Side-chain swaps in a minibinder for molybdopterin synthase

The target is bacterial molybdopterin synthase catalytic subunit 1.

Target sequence: MEPVIQITREPLNREALLAAVAAPEVGGIVIFEGVVRNHARGKQIRYLEYDAYPEMAEQQIRRIVEEARQRWGAERVAVAHRLGRVEIGEASVIIVVATPHRAEAFEACRYIIDTLKTTVPIWKKEVSLDGEAWVEG

Starting binder, 93 residues: GALVKVFRPKKLQSFWMDLFLSLKELDESKGEIKEAILTFYLPLSKEEDAEYIKEMIKQLLKQKGYKEFKVDVERKSENEFKFSVVVKKKEEV

Structure prediction before any mutation:
Amino acid sequence: MEPVIQITREPLNREALLAAVAAPEVGGIVIFEGVVRNHARGKQIRYLEYDAYPEMAEQQIRRIVEEARQRWGAERVAVAHRLGRVEIGEASVIIVVATPHRAEAFEACRYIIDTLKTTVPIWKKEVSLDGEAWVEG
Amino acid sequence: GALVKVFRPKKLQSFWMDLFLSLKELDESKGEIKEAILTFYLPLSKEEDAEYIKEMIKQLLKQKGYKEFKVDVERKSENEFKFSVVVKKKEEV
């Protein structure tokens, strides 16, 4: 199946992403959600603002997912990343990996999020009580 | 005049952020600043990866509406490439 890759300014929809990878042959589903916390790097966070090169980010995420498919046979993957203002407690990224057996789902999901956070052109502004600063996503 | 910067990002994500902020500064600059001259030292070992990034930079600049730019890449060591990006400020509309 084609992976679902979504870069959007709208709130992320976990249930829609789960439904997109559902299949009778799936026996393991791993979900990673990156959720905005109320503190970071010693500061109290009011909210995060995500920015990106959206077209390039989608292209790079698609390559990462293809790499995971080649390595672990992860055929059913959904990745969504939010841009713009994200409130405390809201998800900025959701990754869903659905595989016949659990081991590949864990491995692929970990690879996707780790590689996304080091390579993909998505970054954020941390808006705190003391000011604001741009940091890696 | 020119906006001149040198970066040594440890990750590709940091590289993309540094490029983004530099282009933003160029576009927002006043007075006689007419171009940016940006140097990035990236921790890459394969020429294929360096060429891929070079093409991605060119595509990004075109997509963002920059008309005049030059992107060059040069291996500096077994695990380092120097990227030189020269980009002219956009014409005012």
């Amino acid at each position: 199946m084609e992976p679902v890759i979504q870069i959007t300014r709208e709130p992320l929809n976990r249930e829609a992403l789960l439904a997109a990878v559902a299949a009778p042959e799936v026996g393991g589903i791993v979900i990673f959600e990156g959720v905005v916390r109320n503190h970071a790097r010693g500061k109290q966070i009011r909210y995060l603002e995500y920015d990106a090169y959206p077209e390039m980010a989608e292209q790079q995420i698609r390559r990462i997912v293809e790499e995971a498919r080649q390595r672990w046979g992860a055929e059913r993957v959904a990745v969504a990343h939010r841009l713009g203002r994200v409130e405390i407690g809201e998800a900025s990224v959701i990754i869903v990996v659905a595989t016949p057996h659990r081991a590949e789902a864990f491995e692929a999901c970990r690879y996707i999020i780790d590689t996304l956070k080091t390579t993909v052109p998505i970054w954020k502004k941390e808006v705190s009580l003391d000011g604001e600063a741009w940091v890696e996503g | 005049g020119a906006l001149v910067k040198v970066f040594r990002p440890k990750k590709l994500q940091s590289f993309w952020m540094d490029l983004f902020l530099s282009l933003k500064e160029l576009d927002e600059s006043k007075g006689e600043i007419k171009e940016a001259i940006l140097t990035f030292y990236l921790p890459l070992s394969k020429e294929e990866d360096a060429e891929y990034i070079k093409e991605m930079i060119k595509q990004l600049l075109k997509q963002k509406g920059y008309k005049e730019f030059k992107v060059d890449v040069e291996r500096k060591s077994e695990n380092e490439f120097k990227f030189s990006v020269v980009v002219k400020k956009k014409e005012e509309v």

All structures and rankings here are computed, and none has been checked by experiment.

The first mutant, Q13Y, ranks far worse than the starting design. The binder's Gln13, in its first helix, hydrogen bonds to the target backbone at Leu116, Lys117, Val120, Ile122 and Gly137. With tyrosine there, no reliable bound arrangement is predicted. A slim amide can both donate and accept hydrogen bonds in a tight space, which a bulky ring probably cannot imitate.

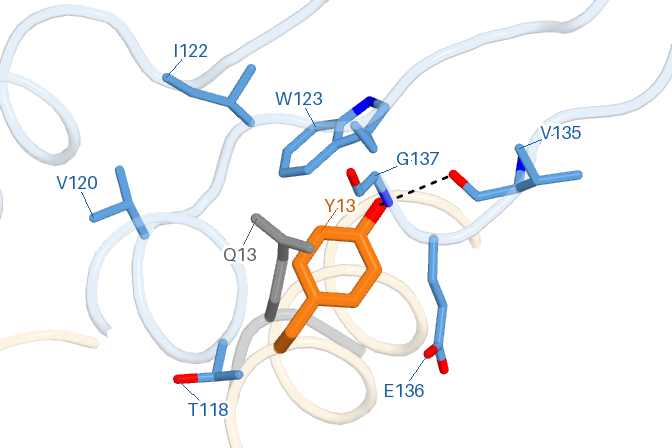
Q13Y near the target's Thr118, Val120 and Ile122, with the old side chain in gray, the new one in orange and target residues in blue. Throughout, dashed lines are the polar contacts of just the one model drawn; the text goes by what most predictions agree on, which may be fewer bonds.

L19F, further along that helix, ranks about level with the starting design. Leucine and phenylalanine both merely graze the target's Tyr53, so the larger ring finds little new surface to cover.

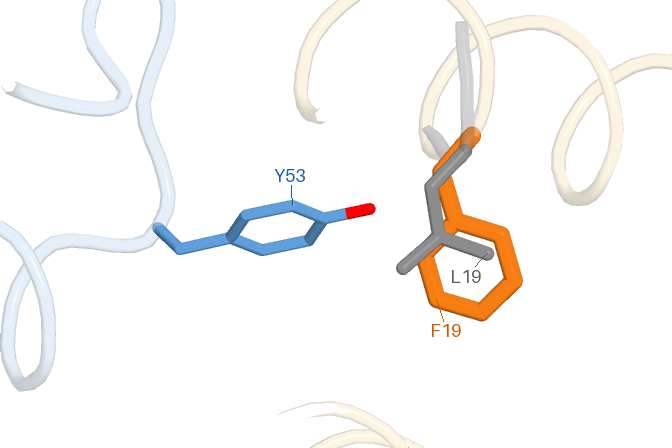
L19F beside the target's Tyr53.

Combining F7V, K11D and W16F also leaves the ranking about where it was. Binder position 7, on a strand, makes no lasting target contact. In the loop before the first helix, Asp11 stays against the target's Thr118 but gives up lysine's salt bridge to Glu136. Phe16 keeps tryptophan's contacts with the target's Met56 and Pro121 and adds Tyr53. Gains and losses could be cancelling, and none of these swaps is kept.

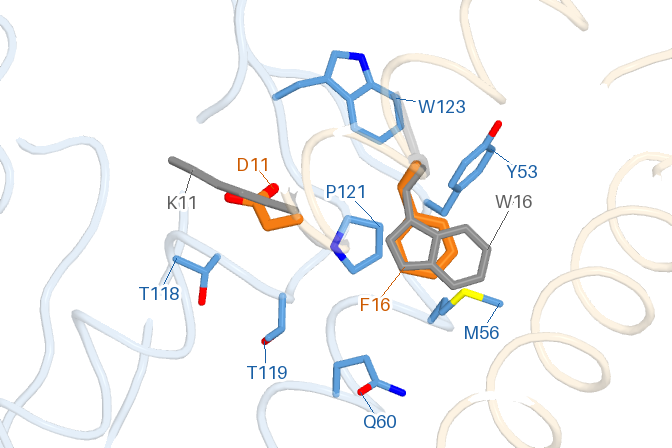
W16F and K11D with the target's Tyr53, Met56, Thr118 and Pro121.

With Q13E, the binder ranks far worse and again has no dependable placement on the target. Glutamate is nearly the shape of glutamine, but it is charged and its side chain cannot donate hydrogen bonds. Together with the tyrosine result, this suggests that the target backbone here needs the amide itself.

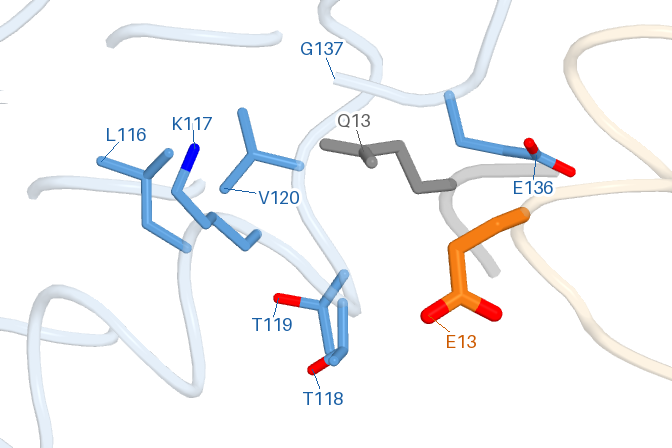
Q13E near the target's Leu116, Lys117, Val120 and Gly137.

K11N ranks better and becomes the current lead. Asparagine still rests against the target's Thr118, although the salt bridge to Glu136 disappears, as does the binder's Tyr52 hydrogen bond to the target's Arg63. These contacts do not explain the gain, but the salt bridge is evidently dispensable in the prediction.

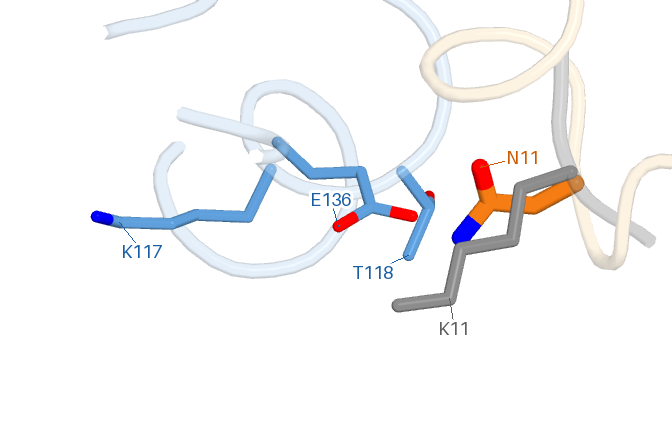
K11N with the target's Lys117, Thr118 and Glu136.

The mutant carrying K10L, F20M and L23I ranks far worse than the current lead, with no trustworthy complex predicted. In the lead, binder Lys10 touches the target's Glu136, Phe20 lies against Tyr53 and Trp123, and Leu23 only brushes Tyr53. Losing a ring between aromatic neighbors is a plausible cause, though the swaps cannot be separated.

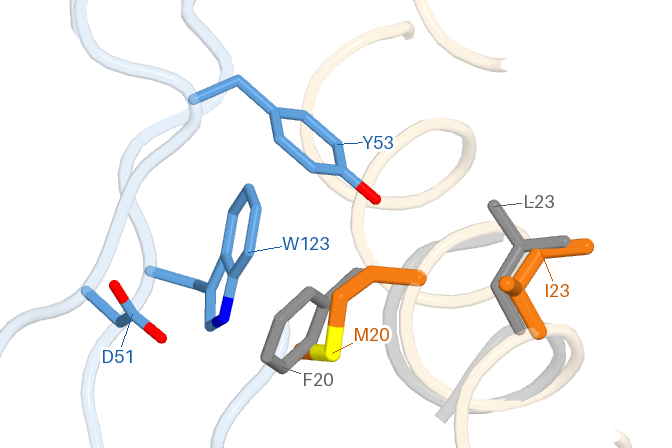
F20M and L23I near the target's Asp51, Tyr53 and Trp123.

On its own, W16F ranks worse. Phenylalanine again reaches the target's Tyr53, Met56 and Pro121, but it lacks the ring NH that lets tryptophan hydrogen bond to the backbone of Thr119. The starting design did not show that bond, which may be why the same swap passed unnoticed in the earlier combination.

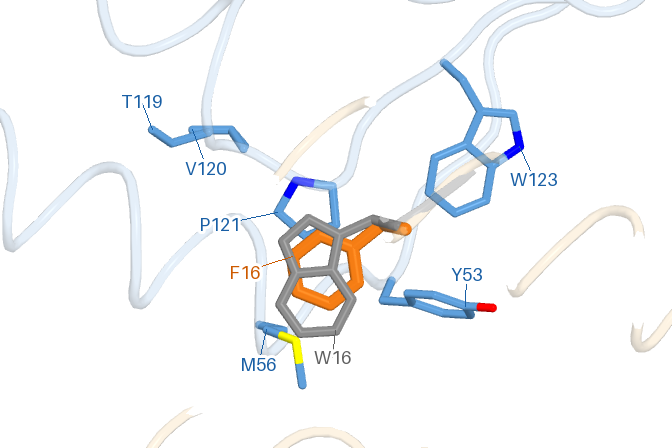
W16F among the target's Tyr53, Met56, Thr119 and Pro121.

D72E makes no real difference to the ranking. It lengthens an acidic side chain on the binder's third strand, where neither version holds a contact with the target.

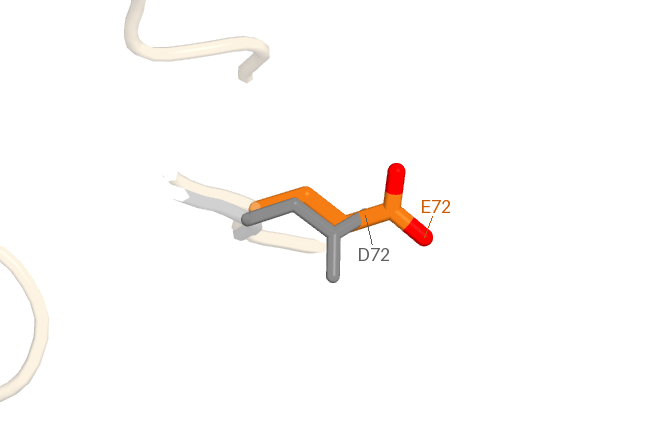
D72E, with no target residue close enough to draw.

Together, M17F, L60I and K64Q rank better, and all three enter the current lead. Phe17 covers the same target residues as methionine did: Trp123, Trp134, Val135 and Glu136. In the binder's second helix, Ile60 stays against the target's Tyr53 and Met56, and Gln64 against Tyr53. Binder Gln59 now meets the target's Met56, while Gln13 loses some backbone hydrogen bonds. A rigid ring may suit the tryptophan-rich patch better than a flexible chain, but no single swap can take the credit.

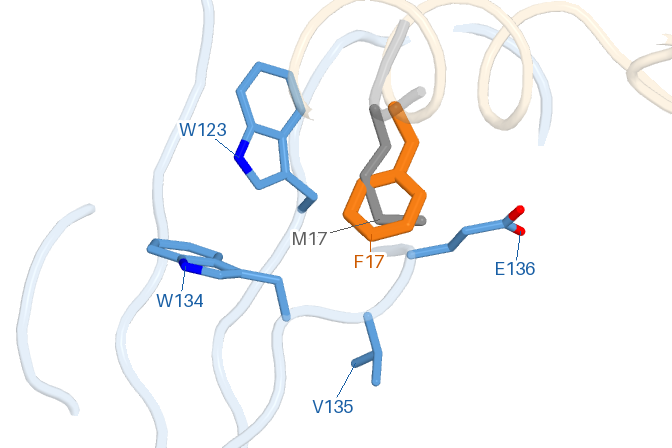
M17F against the target's Trp123, Trp134, Val135 and Glu136.

Next comes I60D, which ranks far worse. Aspartate still touches the target's Tyr53 but loses its Met56, and the binder's Trp16 loses its bond to the Thr119 backbone. A short, charged side chain probably pays heavily for shedding water on this greasy surface.

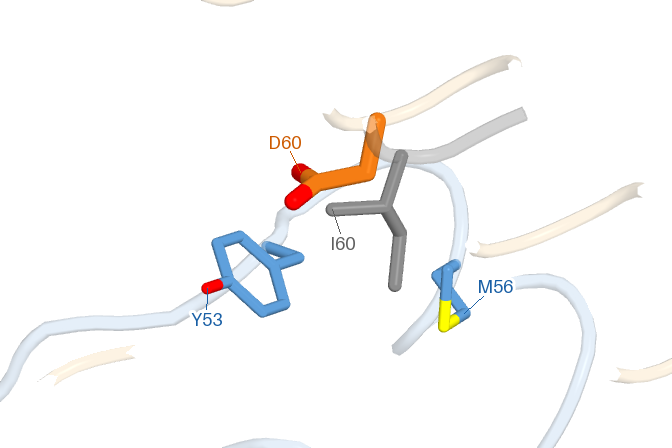
I60D beside the target's Tyr53 and Met56.

K10F, F17M and Q63H give a mutant that ranks far worse. Binder position 10 loses its faint contact with the target's Glu136, while His63 sits more fully against Glu55 than glutamine did. Met17 keeps the same neighbors as phenylalanine, and Gln13 regains backbone hydrogen bonds. The contacts offer no clear reason for so large a drop.

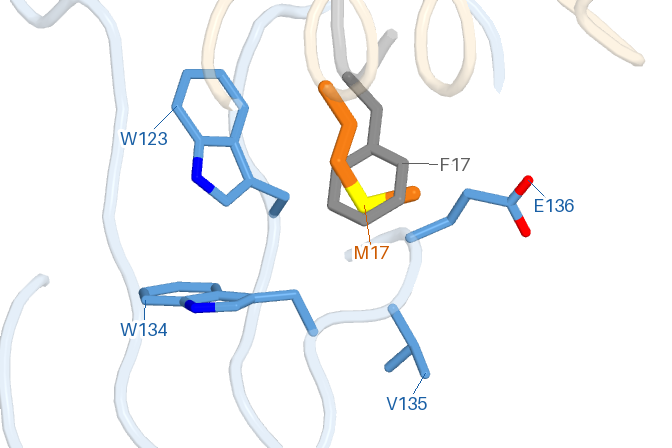
F17M with the target's Trp123, Trp134, Val135 and Glu136.

P9V ranks better and joins the current lead. Neither residue keeps in touch with the target, so any benefit is presumably indirect. Position 9 lies on the binder's first strand, and valine, which favors strands more than proline does, may help position the loop and helix that follow.

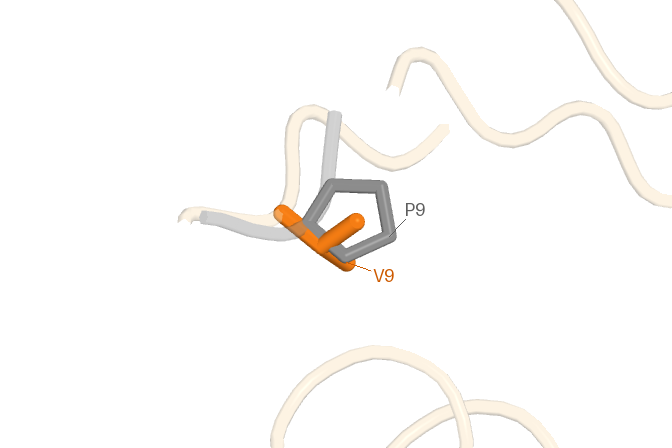
P9V, with no target residue near enough to show.

When F17W, L23I and I60V are made together, the design ranks far worse. Trp17 meets the same target patch around Trp123 and Trp134, Val60 still reaches the target's Tyr53 and Met56, and Ile23 loses leucine's slight touch on Tyr53. Binder Phe20 also parts from the target's Trp134. The larger ring at 17 may crowd its neighbor, though the other swaps could contribute.

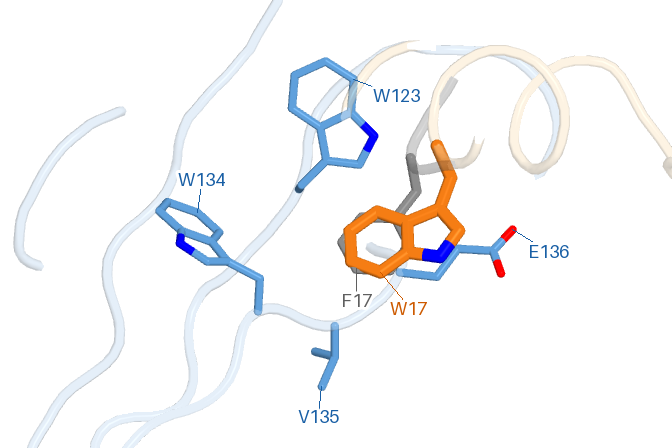
F17W against the target's Trp123, Trp134, Val135 and Glu136.

A mutant with Q13L, S14N and D49S ranks far worse. Leu13 still touches the target's Thr118 and Thr119, but loses glutamine's hydrogen bonds to the Thr118 and Ile122 backbone, and binder residues 11 and 12 lose their target contacts. Asn14 preserves serine's hydrogen bond to the target's Glu136, and position 49 has no lasting contact either way. The single swaps at 13 make the missing amide the likeliest cause.

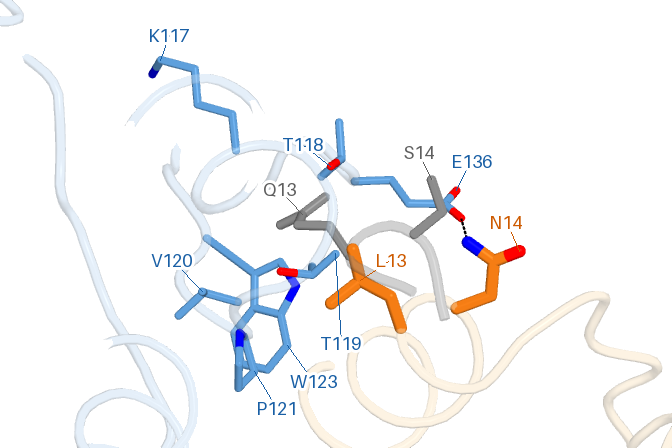
Q13L and S14N near the target's Lys117, Thr118, Thr119 and Glu136.

W16N ranks far worse. Asparagine gives up tryptophan's contact with the target's Pro121 and its bond to Thr119, turning up beside Tyr53 and Trp123 instead. Binder Asn11 and Leu12 come away from the target's Thr118, hinting that the helix shifts. Phenylalanine supplied a ring without a donor, and asparagine supplies a donor without a ring, so this site appears to want both.

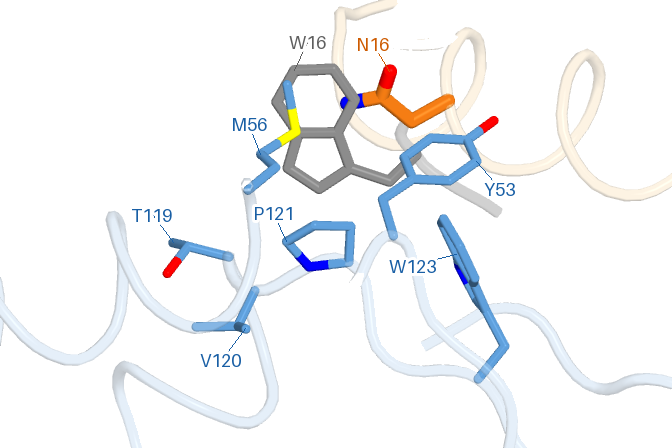
W16N among the target's Tyr53, Thr119, Pro121 and Trp123.

The combination of F17M, Y52R and I60L ranks worse. In the binder's second helix, Tyr52 had hydrogen bonded to the target's Gln60 and leaned on its Arg63. Arginine loses that bond and brings like charges together. Met17 no longer reaches the target's Glu136, while Leu60 keeps isoleucine's partners. Repulsion is a reasonable suspect, but two swaps from an earlier gain are also being undone.

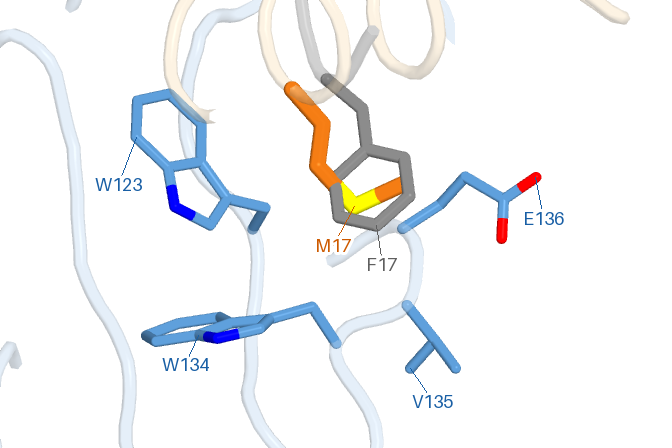
F17M near the target's Trp123, Trp134, Val135 and Glu136.

By itself, F20L ranks far worse. Phenylalanine spans the target's Trp123 and Trp134 and has a backbone hydrogen bond with Tyr53, whereas leucine keeps only the Trp123 contact. New salt bridges from binder Lys10 and Asp49 to the target's Glu136 and Arg63 do not compensate. Hydrophobicity alone seems insufficient here, and the broad aromatic face probably matters.

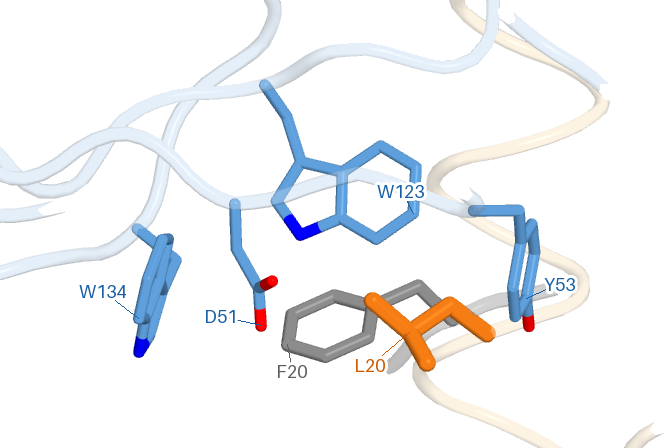
F20L with the target's Tyr53, Trp123 and Trp134.

F17K, F20A and Q59D together rank far worse. Lys17 still meets the target's Trp123 and Trp134 but loses Val135 and Glu136, and Ala20 stays near Tyr53 and Trp123 without reaching Trp134. Asp59, like glutamine, touches the target's Met56. Stripping both rings from the aromatic patch is the likely problem, in line with the F20L result.

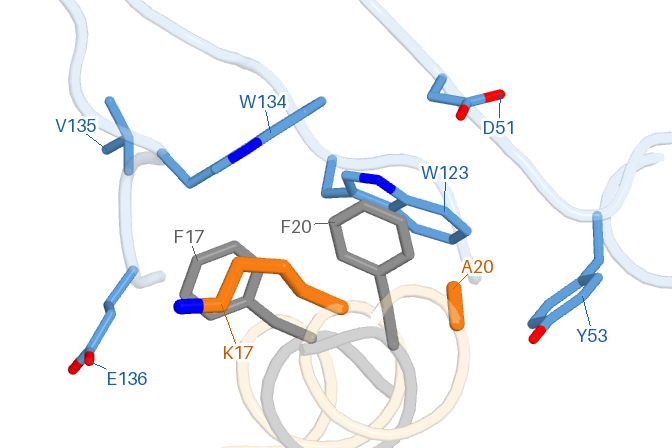
F17K and F20A near the target's Tyr53, Trp123, Trp134 and Val135.

L12M ranks about the same as the current lead and is not kept. At the start of the binder's first helix, methionine preserves leucine's contact with the target's Thr119 and its hydrogen bond to Thr118. That bond joins backbone to backbone, which may explain the tolerance for a similar side chain.

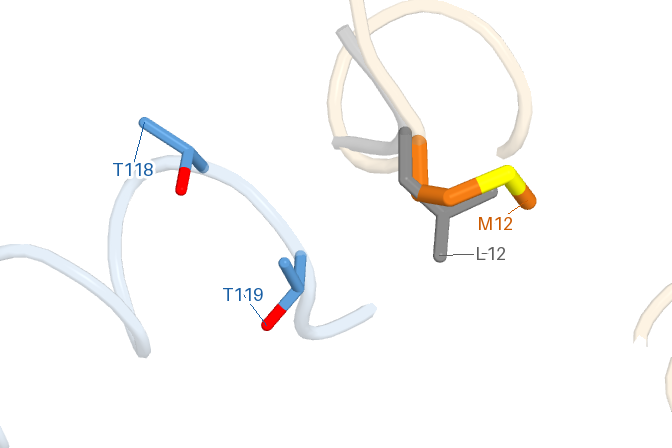
L12M beside the target's Thr118 and Thr119.

The best design overall carries P9V, K11N, M17F, L60I and K64Q. It ranks far better than the start, and its interface is predicted with confidence.

Final sequence: GALVKVFRVKNLQSFWFDLFLSLKELDESKGEIKEAILTFYLPLSKEEDAEYIKEMIKQILKQQGYKEFKVDVERKSENEFKFSVVVKKKEEV

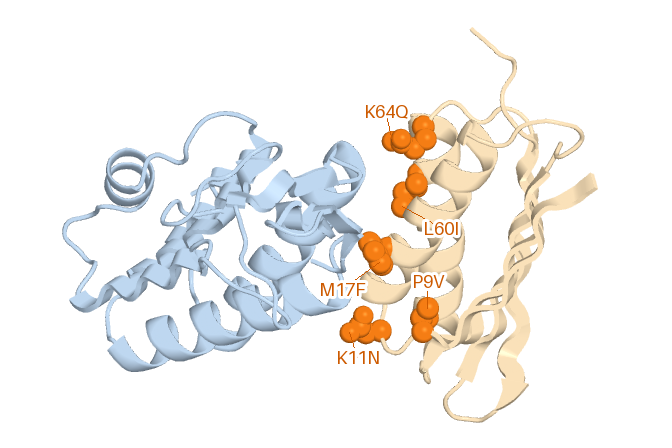
The final complex, with the target in pale blue, the binder in pale orange and the changed side chains as orange spheres.

The predictions favor a binder whose first helix carries three key side chains: glutamine at 13 to hydrogen bond with the target backbone around Ile122, tryptophan at 16 to cover Pro121 and bond to Thr119, and phenylalanine at 20 to span Trp123 and Trp134. Phenylalanine also looks suitable at 17, though it was only tested alongside other swaps. On the second helix, they favor a hydrophobic residue such as isoleucine at 60 against the target's Tyr53 and Met56, and more tentatively tyrosine at 52 beside its Arg63. Valine at 9 and asparagine at 11 help for reasons the contacts do not reveal.

The predictions argue against replacing Gln13, shrinking the rings at 16 or 20, putting aspartate at 60 and, less certainly, placing a positive charge next to the target's Arg63. Extra salt bridges do not appear to make up for lost aromatic contact.